Designing a minibinder against a Bacillaceae flavodoxin domain

The surface this binder covers is made mostly of loops, which set aromatic and aliphatic side chains among polar and charged ones. It belongs to a flavodoxin domain-containing protein from Bacillaceae, and the binder, 77 residues long, meets it mainly with its first two helices. All structures and effects here come from a structural model, so they are plausible predictions that no experiment has checked.

Target sequence: MSCLVILQSNTGNTRTFLEFLSKNSEQDLHVCEDFNCPPLSSFESIAFGTYTWGNGKIPSEIKQFVIDHHKELKDKKVLIFGSGSTIYPRFCGAVDGLLKICSDSKANIIRTVKFEQRFDESERDETDLYYLIDSIKHWSRPSTI

Starting binder sequence: MFTSEEIERHLLDVYEYYEENGGSDAAFEMYLKLLDRMNEEQRRDLDEFARTNPEAAQFRERFSRDLEEFRRRRRRQ

Predicted complex (target, then binder):
């Protein structure tokens, strides 16, 4: 089984996280960018990738998708990641917005990830990077009951 | 570093913020931060974009005038 990644990227900045996510995941990623995605019920691990420009608003397509599927998010392992810029008053505010919606939907939030423009692991604090990798492994691990 | 497309889109987003928020100081701070991330060639290209792109040009004069007033206020403080 795969992990589902639902991605709304504008200029490709958010997409740059996918290589790192895939490299550190314990399962293959199924990436959905057109919001015509496989049923969420088929996945235990879901990631949402977004971007933040302007007032920190969540892009409309991924926001509507999460709202429309909120009942399916209950107990899912969720990772939320996003690109932004410090030129704006609320750095990666769309990540915080999605976090709120997913938490209200009773998702199991494993981790949020925020980065300036493109993801670059060499620019991150070593301790943060260690815990990020550990979180990705936990998020992606298949259930074995 | 922003790409040329990103710079143009960020300017339009700053103008939208400016219009939606009544010319608030936050819009001017965003603009100045955008410029700080650019070299001289990029700044010239952005100025040309602001003059010639129909969507941007409608805001350019007002925004520049209000930005100068913002900078004067900052100098008095």
């Amino acid at each position: 089984m795969s992990c589902l990644v639902i991605l709304q990227s504008n200029t490709g900045n958010t997409r740059t996280f996918l290589e790192f996510l895939s490299k550190n995941s314990e399962q293959d990623l199924h990436v959905c960018e057109d919001f015509n995605c496989p049923p969420l019920s088929s996945f235990e691990s879901i990631a949402f990738g977004t971007y933040t420009w302007g007032n920190g608003k969540i892009p409309s397509e991924i926001k509507q998708f999460v709202i429309d599927h909120h009942k399916e998010l209950k107990d899912k392992k969720v990772l939320i990641f996003g690109s932004g810029s410090t030129i704006y008053p609320r750095f990666c505010g769309a990540v915080d917005g999605l976090l709120k919606i997913c938490s209200d939907s009773k998702a199991n939030i494993i981790r949020t990830v925020k980065f300036e423009q493109r993801f670059d692991e060499s620019e991150r604090d070593e301790t943060d990077l260690y815990y990020l990798i550990d979180s990705i492994k936990h998020w992606s691990r298949p259930s074995t009951i | 570093m922003f790409t040329s497309e990103e710079i143009e889109r960020h300017l339009l987003d700053v103008y939208e913020y400016y219009e939606e928020n009544g010319g608030s100081d936050a819009a001017f701070e965003m603009y100045l931060k955008l410029l700080d991330r650019m070299n001289e060639e990029q700044r010239r290209d952005l100025d040309e974009f602001a003059r010639t792109n129909p969507e941007a040009a409608q805001f350019r004069e007002r925004f520049s005038r209000d930005l100068e007033e913002f900078r004067r206020r900052r100098r008095r403080q």

Every mutation is in the binder. Each design is built on and compared with the reference, the best binder up to that point, beginning with the starting sequence.

Problem. Binder Tyr31, in helix 2, has no lasting contact with the target. What does p.Tyr31Phe do?

Solution. It is expected to make little difference, and the reference stays. Phe31 is also out of contact, so the missing hydroxyl probably had no interface role. Elsewhere, binder Glu6 trades a hydrogen bond to target Thr11 for one to Gln117.

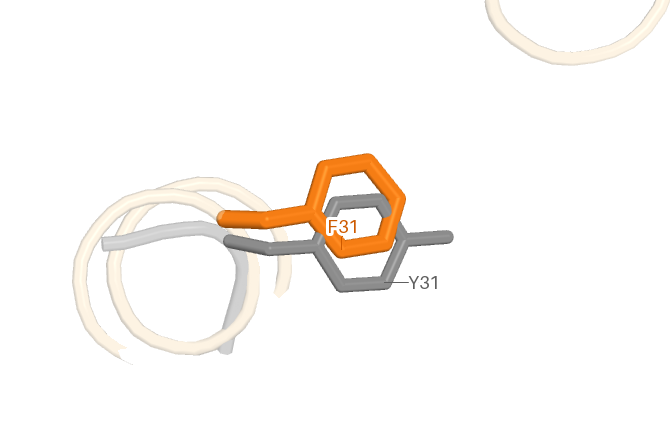
The site of p.Tyr31Phe, with the old side chain in gray, the new in orange, and no target residue near enough to appear in the blue used for the target. In every panel, a dashed line is a polar contact in that particular model; the text follows the consensus of the predictions, so the two can differ.

Problem. Lys33, in binder helix 2, rests against target Ile87. How does p.Lys33Leu fare?

Solution. This is expected to hurt badly and is dropped. The model cannot place the binder reliably. Leucine might seem a natural partner for isoleucine, but lysine may fit better because its flexible chain can lie against Ile87 while its charge reaches water.

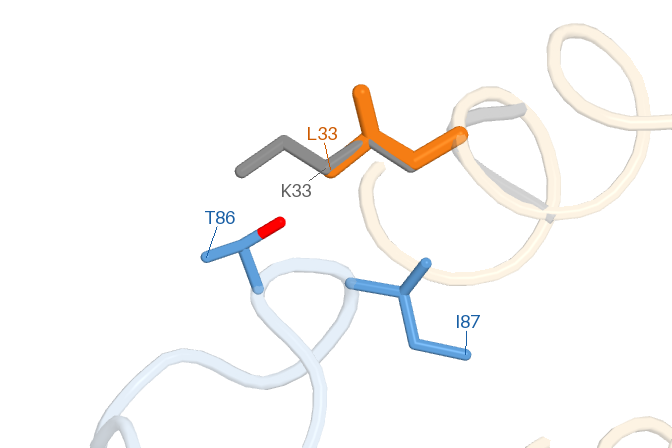
The p.Lys33Leu variant overlaid on the reference pose, beside target Thr86 and Ile87.

Problem. Arg37, in binder helix 2, hydrogen-bonds to target Ser85 and forms a salt bridge with Glu116. What follows from p.Arg37Lys?

Solution. The expected effect is neutral, so arginine stays. Lys37 gives up those polar links and leans on target Ile87, while binder Glu6 loses its hydrogen bond to target Thr11 and its contact with Trp53. Arginine's particular bonds appear dispensable.

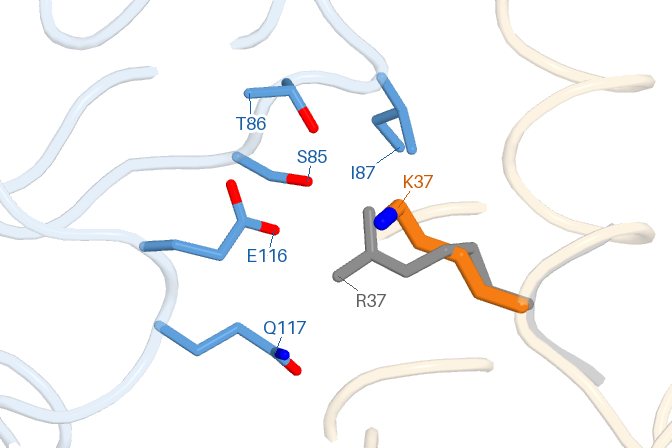
The p.Arg37Lys site with target Ser85, Ile87 and Glu116.

Problem. Asp13, in binder helix 1, touches target Trp53, Gly54 and Tyr88, hydrogen-bonding to Tyr88 and the Gly54 backbone. What happens with p.Asp13Ala?

Solution. The mutation is expected to help, and this design becomes the reference. Ala13 touches only Trp53. Binder Glu6 also loses contact with Trp53, and binder Arg37 its bond to target Ser85. Why might fewer contacts be better? Stripping water from a carboxylate between aromatic rings may cost more than its hydrogen bonds repay, and alanine also favors a helix.

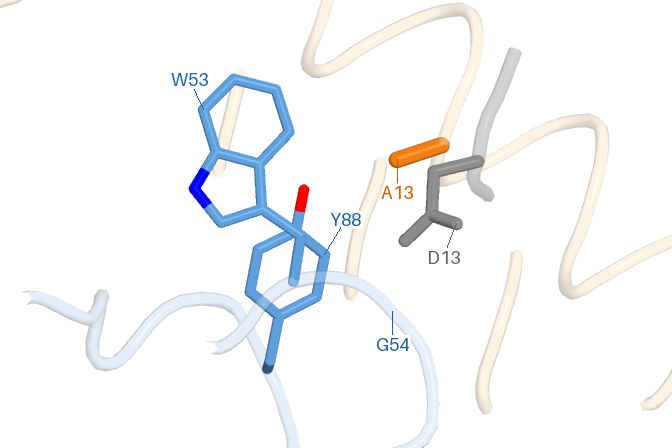
The p.Asp13Ala site among target Trp53, Gly54 and Tyr88.

Problem. Leu34, in binder helix 2, lies against target Ile87. What is the effect of p.Leu34Ala?

Solution. Expect it to hurt severely; leucine is retained. No dependable binding arrangement emerges. A methyl group is probably too short to cover Ile87, and it may also leave a gap between the binder's helices.

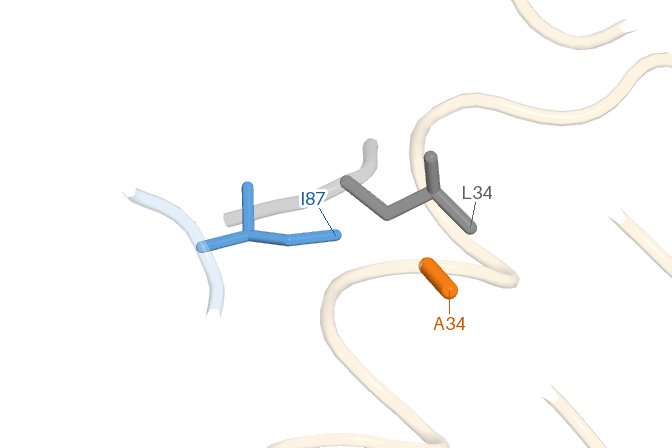
The p.Leu34Ala site next to target Ile87.

Problem. The ring of Tyr17, in binder helix 1, meets target Asn55. Where does p.Tyr17Gln lead?

Solution. It is expected to hurt greatly and is set aside. The binder's position becomes uncertain. Glutamine could in principle hydrogen-bond to asparagine, but the broad face of the ring seems to matter more.

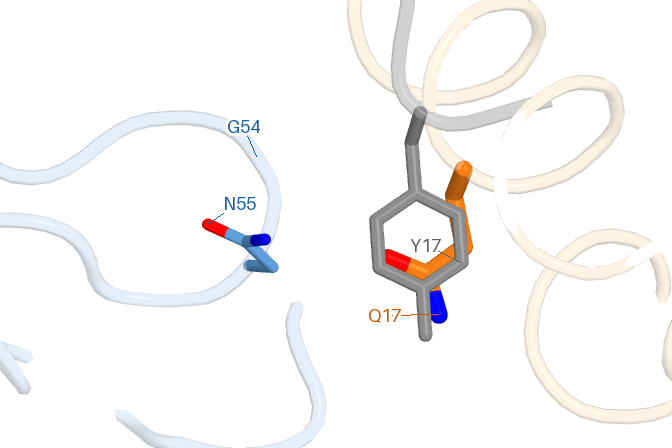
The p.Tyr17Gln site near target Gly54 and Asn55.

Problem. In the current reference, Glu20 of binder helix 1 hydrogen-bonds to target Asn55. What comes of p.Glu20Asn?

Solution. Glutamate stays, because the swap is expected to hurt a great deal. The model settles on no credible complex. Asparagine is shorter and uncharged, so it may miss Asn55 and lose the attraction to nearby target Lys57.

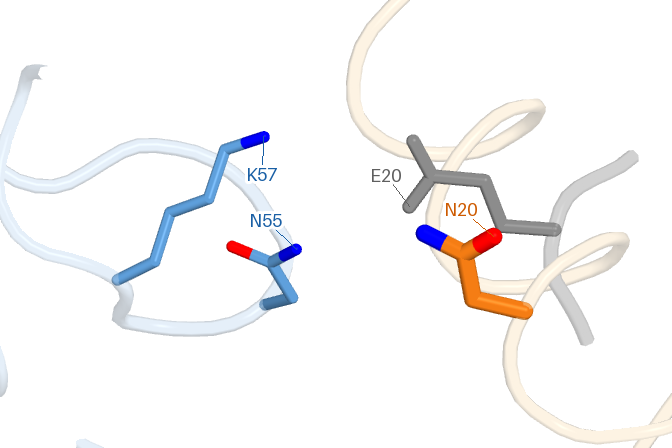
The p.Glu20Asn site with target Asn55 and Lys57.

Problem. Phe2, in the binder's opening loop, touches target Gln117, while Met30 in helix 2 contacts target Tyr88 and Pro89. How do p.Phe2Thr and p.Met30Tyr perform together?

Solution. The pair is expected to hurt sharply, and neither is kept. The docking is unreliable. Threonine offers less surface than phenylalanine, and tyrosine may crowd the target loop, but either could be responsible.

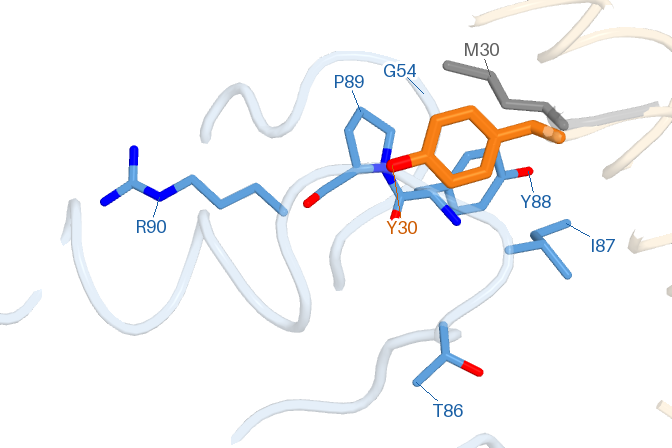
The p.Met30Tyr site overlaid on the reference pose, near target Ile87, Tyr88 and Pro89.

Problem. The backbone of binder Met1 hydrogen-bonds to target Arg118. Glu6, in helix 1, touches target Thr11, hydrogen-bonds to Asn13 and Gln117, and forms a salt bridge with Arg118. What about p.Met1Tyr with p.Glu6Arg?

Solution. Together they are expected to hurt heavily, so the reference stands. No trustworthy placement is found. Putting a positive charge beside target Arg118 is the natural suspect, although the tyrosine cannot be cleared.

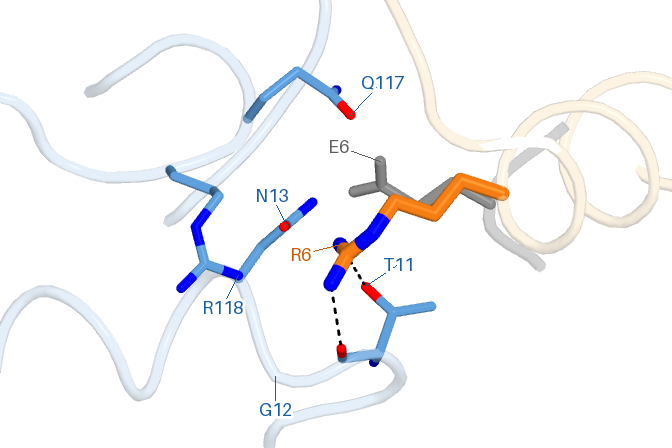
The p.Glu6Arg site with target Thr11, Asn13, Gln117 and Arg118.

Problem. His10, in binder helix 1, nestles against target Trp53, Ile87 and Tyr88 and hydrogen-bonds to Tyr88. What does p.His10Met bring?

Solution. It is expected to hurt considerably and goes no further. The binder lacks a well-defined position. Methionine supplies nonpolar surface, but this site probably needs histidine's compact ring, its hydrogen bonding, or both.

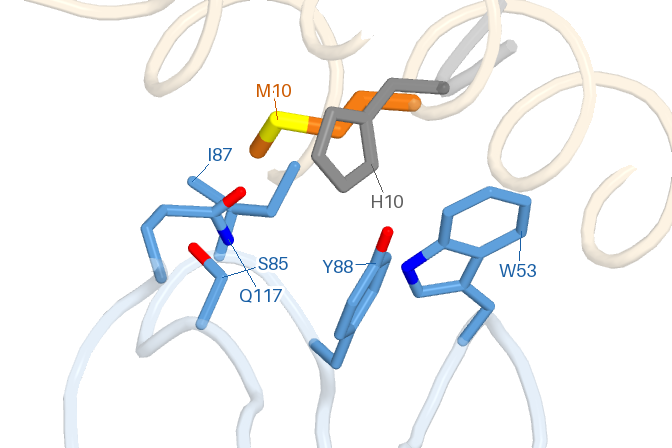
The p.His10Met site among target Trp53, Ile87, Tyr88 and Gln117.

Problem. Binder Glu6 still contacts target Thr11, Asn13, Gln117 and Arg118, and binder Met30 still meets target Tyr88 and Pro89. What results from p.Glu6Asp with p.Met30Ile?

Solution. This combination is expected to help and becomes the reference. Asp6 hydrogen-bonds to Thr11, Asn13 and Gln117, without the Arg118 salt bridge. Ile30 touches target Ile87 as well as Tyr88 and Pro89. Binder Glu16 gains a salt bridge to target Lys57, while binder Met1 loses its bond to Arg118. Both new side chains are less flexible and may be easier to hold in place, but their contributions cannot be separated.

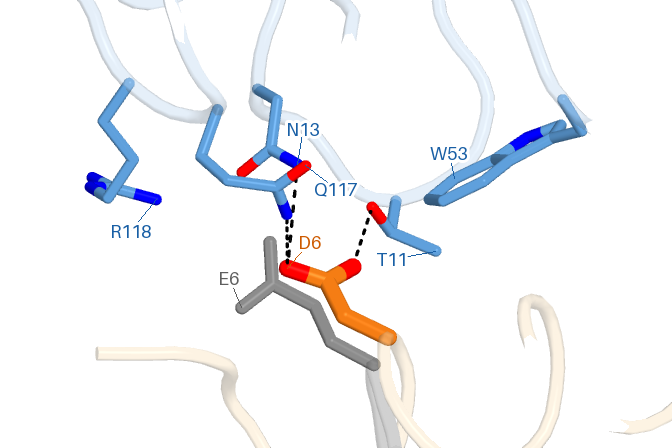
The p.Glu6Asp site with target Thr11, Asn13, Gln117 and Arg118.

Problem. Val14, in binder helix 1, makes no consistent target contact. How does p.Val14Ile compare?

Solution. No real change is expected, and valine remains. Ile14 just grazes target Tyr88, apparently too lightly to matter.

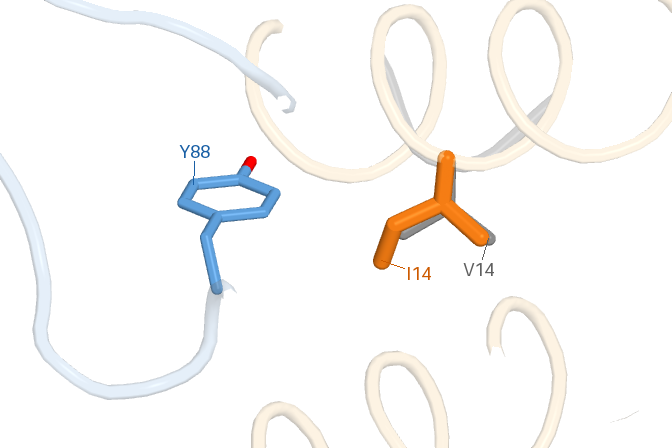
The p.Val14Ile site beside target Tyr88.

Problem. Glu16, in binder helix 1, pairs with target Lys57, and binder Ile30 covers target Ile87, Tyr88 and Pro89. What do p.Glu16His and p.Ile30Tyr do jointly?

Solution. They are expected to hurt markedly and are discarded. The model is unsure where the binder sits. Histidine removes the negative charge facing Lys57, and tyrosine may be too bulky. Tyr30 has now appeared in two poor designs, though never alone.

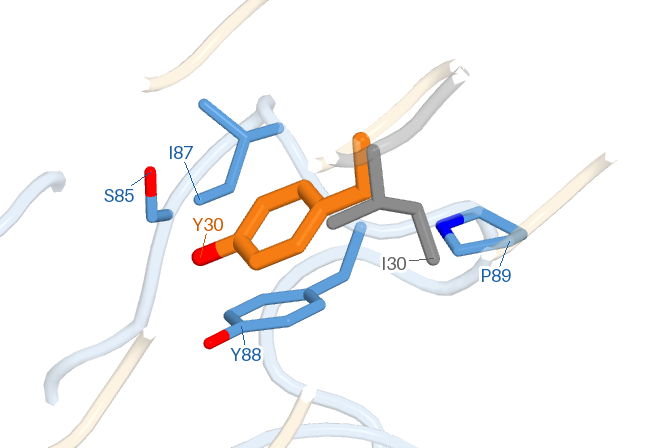
The p.Ile30Tyr site overlaid on the reference pose, near target Ile87, Tyr88 and Pro89.

Problem. Binder Phe2 now touches target Ile87 and Gln117, and binder His10 retains its contacts with target Trp53, Ile87 and Tyr88. How do p.Phe2Tyr and p.His10Tyr turn out?

Solution. The reference holds, since these are expected to hurt substantially. No convincing complex forms in the model. Tyrosine may overfill histidine's space, which would fit a need for a compact polar ring, but the added hydroxyl at position 2 could contribute.

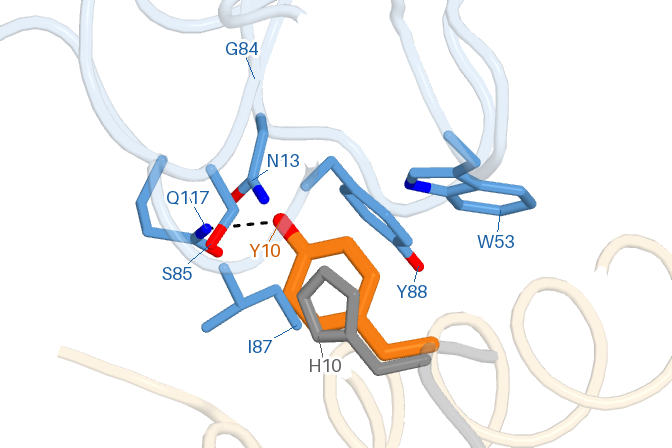
The p.His10Tyr site among target Trp53, Ile87, Tyr88 and Gln117.

Problem. Glu5, in binder helix 1, touches target Thr11, and binder Lys33 rests on target Ile87. What is the outcome of p.Glu5Val with p.Lys33Leu?

Solution. This design is expected to hurt badly and is not carried forward. Its orientation on the target is unresolved. Since p.Lys33Leu alone did similar damage in the starting binder, it may suffice here, and we learn little about valine.

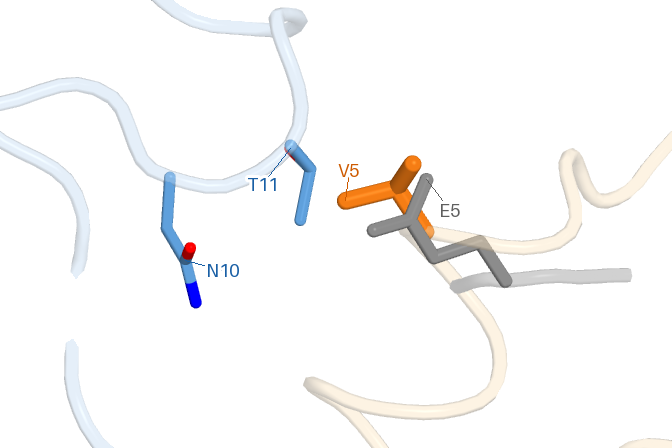
The p.Glu5Val site near target Asn10 and Thr11.

Problem. Arg9, in binder helix 1, lies against target Thr11 and Trp53. What happens with p.Arg9Phe?

Solution. It is expected to help greatly, giving a new reference. Phe9 contacts target Asn10, Thr11, Tyr51 and Trp53. Binder Glu16 now touches and hydrogen-bonds to Trp53, and the binder's Met1 backbone regains target Arg118. Meanwhile binder Asp6 loses its bond to Thr11, and binder His10 its contact with Trp53. A rigid, uncharged ring probably fills this aromatic corner better than a flexible, charged chain.

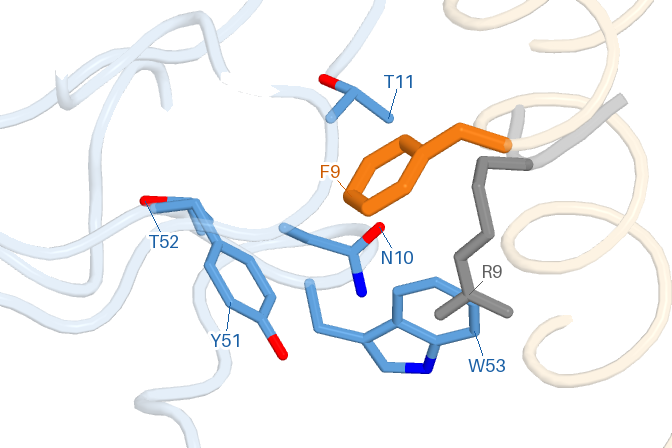
The p.Arg9Phe site with target Asn10, Thr11, Tyr51 and Trp53.

Problem. Arg75, in binder helix 4, has no persistent target contact. What does p.Arg75Ala do?

Solution. It is expected neither to help nor to hurt, and is not adopted. Ala75 is likewise away from the interface, which probably explains the indifference.

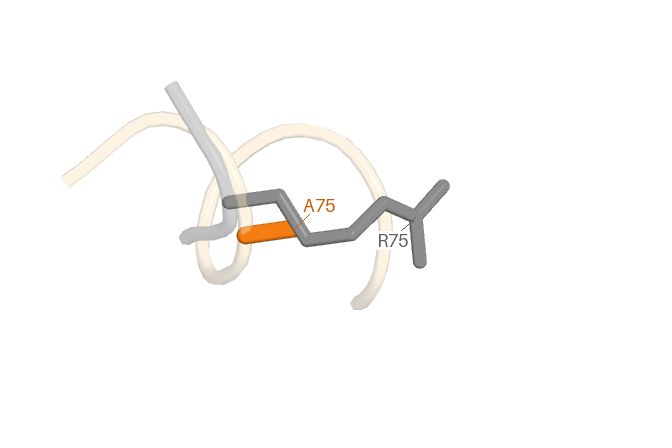
The p.Arg75Ala site, with no target residue close enough to draw.

Problem. Binder Phe2 touches target Gln117. Binder His10 contacts target Ile87 and Tyr88 and hydrogen-bonds to Tyr88 and Gln117. How do p.Phe2Asn and p.His10Met fare?

Solution. Both are left behind, as the pair is expected to hurt severely. The binder cannot be positioned with confidence. This echoes p.His10Met alone and suggests that histidine still matters, while the effect of Asn2 remains unknown.

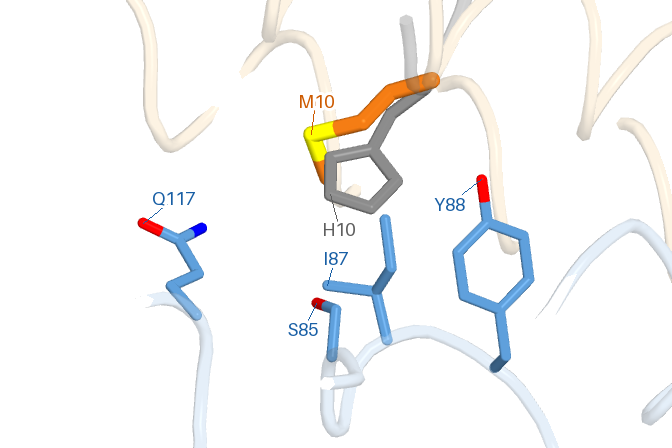
The p.His10Met site with target Ser85, Ile87, Tyr88 and Gln117.

The best design overall carries p.Glu6Asp, p.Arg9Phe, p.Ala13 in place of aspartate, and p.Met30Ile. It is predicted to be far better than the starting binder, with a confidently modelled interface.

Final binder sequence: MFTSEDIEFHLLAVYEYYEENGGSDAAFEIYLKLLDRMNEEQRRDLDEFARTNPEAAQFRERFSRDLEEFRRRRRRQ

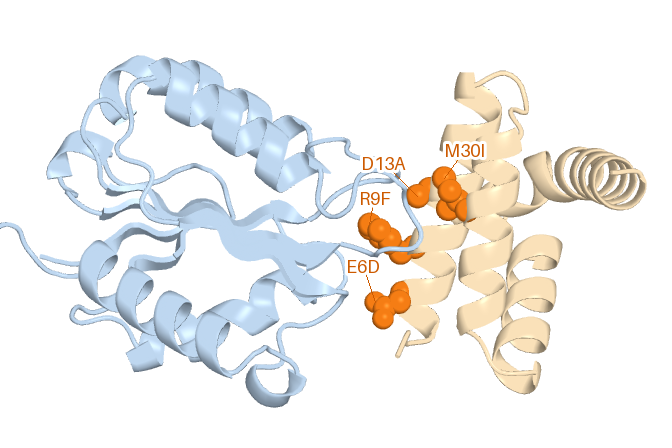
The whole final complex, with the target in pale blue, the binder in pale orange, and side chains that differ from the start as orange spheres.

What does this target want? Around its Tyr51 and Trp53, the predictions favor an aromatic ring at binder position 9 and a small nonpolar residue at 13. Against target Ile87, Tyr88 and Pro89, they favor histidine at binder position 10, an aliphatic side chain such as isoleucine at 30, lysine at 33 and leucine at 34. Binder position 37 accepts arginine or lysine.

At the polar edges, the predictions favor an acid at binder position 6, facing target Asn13, Gln117 and Arg118; in the final model Asp6 reaches all of them. Near target Asn55 and Lys57, they favor keeping binder Tyr17 and Glu20 and, less certainly, Glu16.

They argue against methionine at binder position 10, leucine at 33, alanine at 34, glutamine at 17, asparagine at 20 and a return to aspartate at 13. Arginine at 6, tyrosine at 10 or 30, and replacements for Phe2 are also suspect, but were seen only alongside other mutations. The predictions offer no gain from the changes tried at positions with little or no target contact.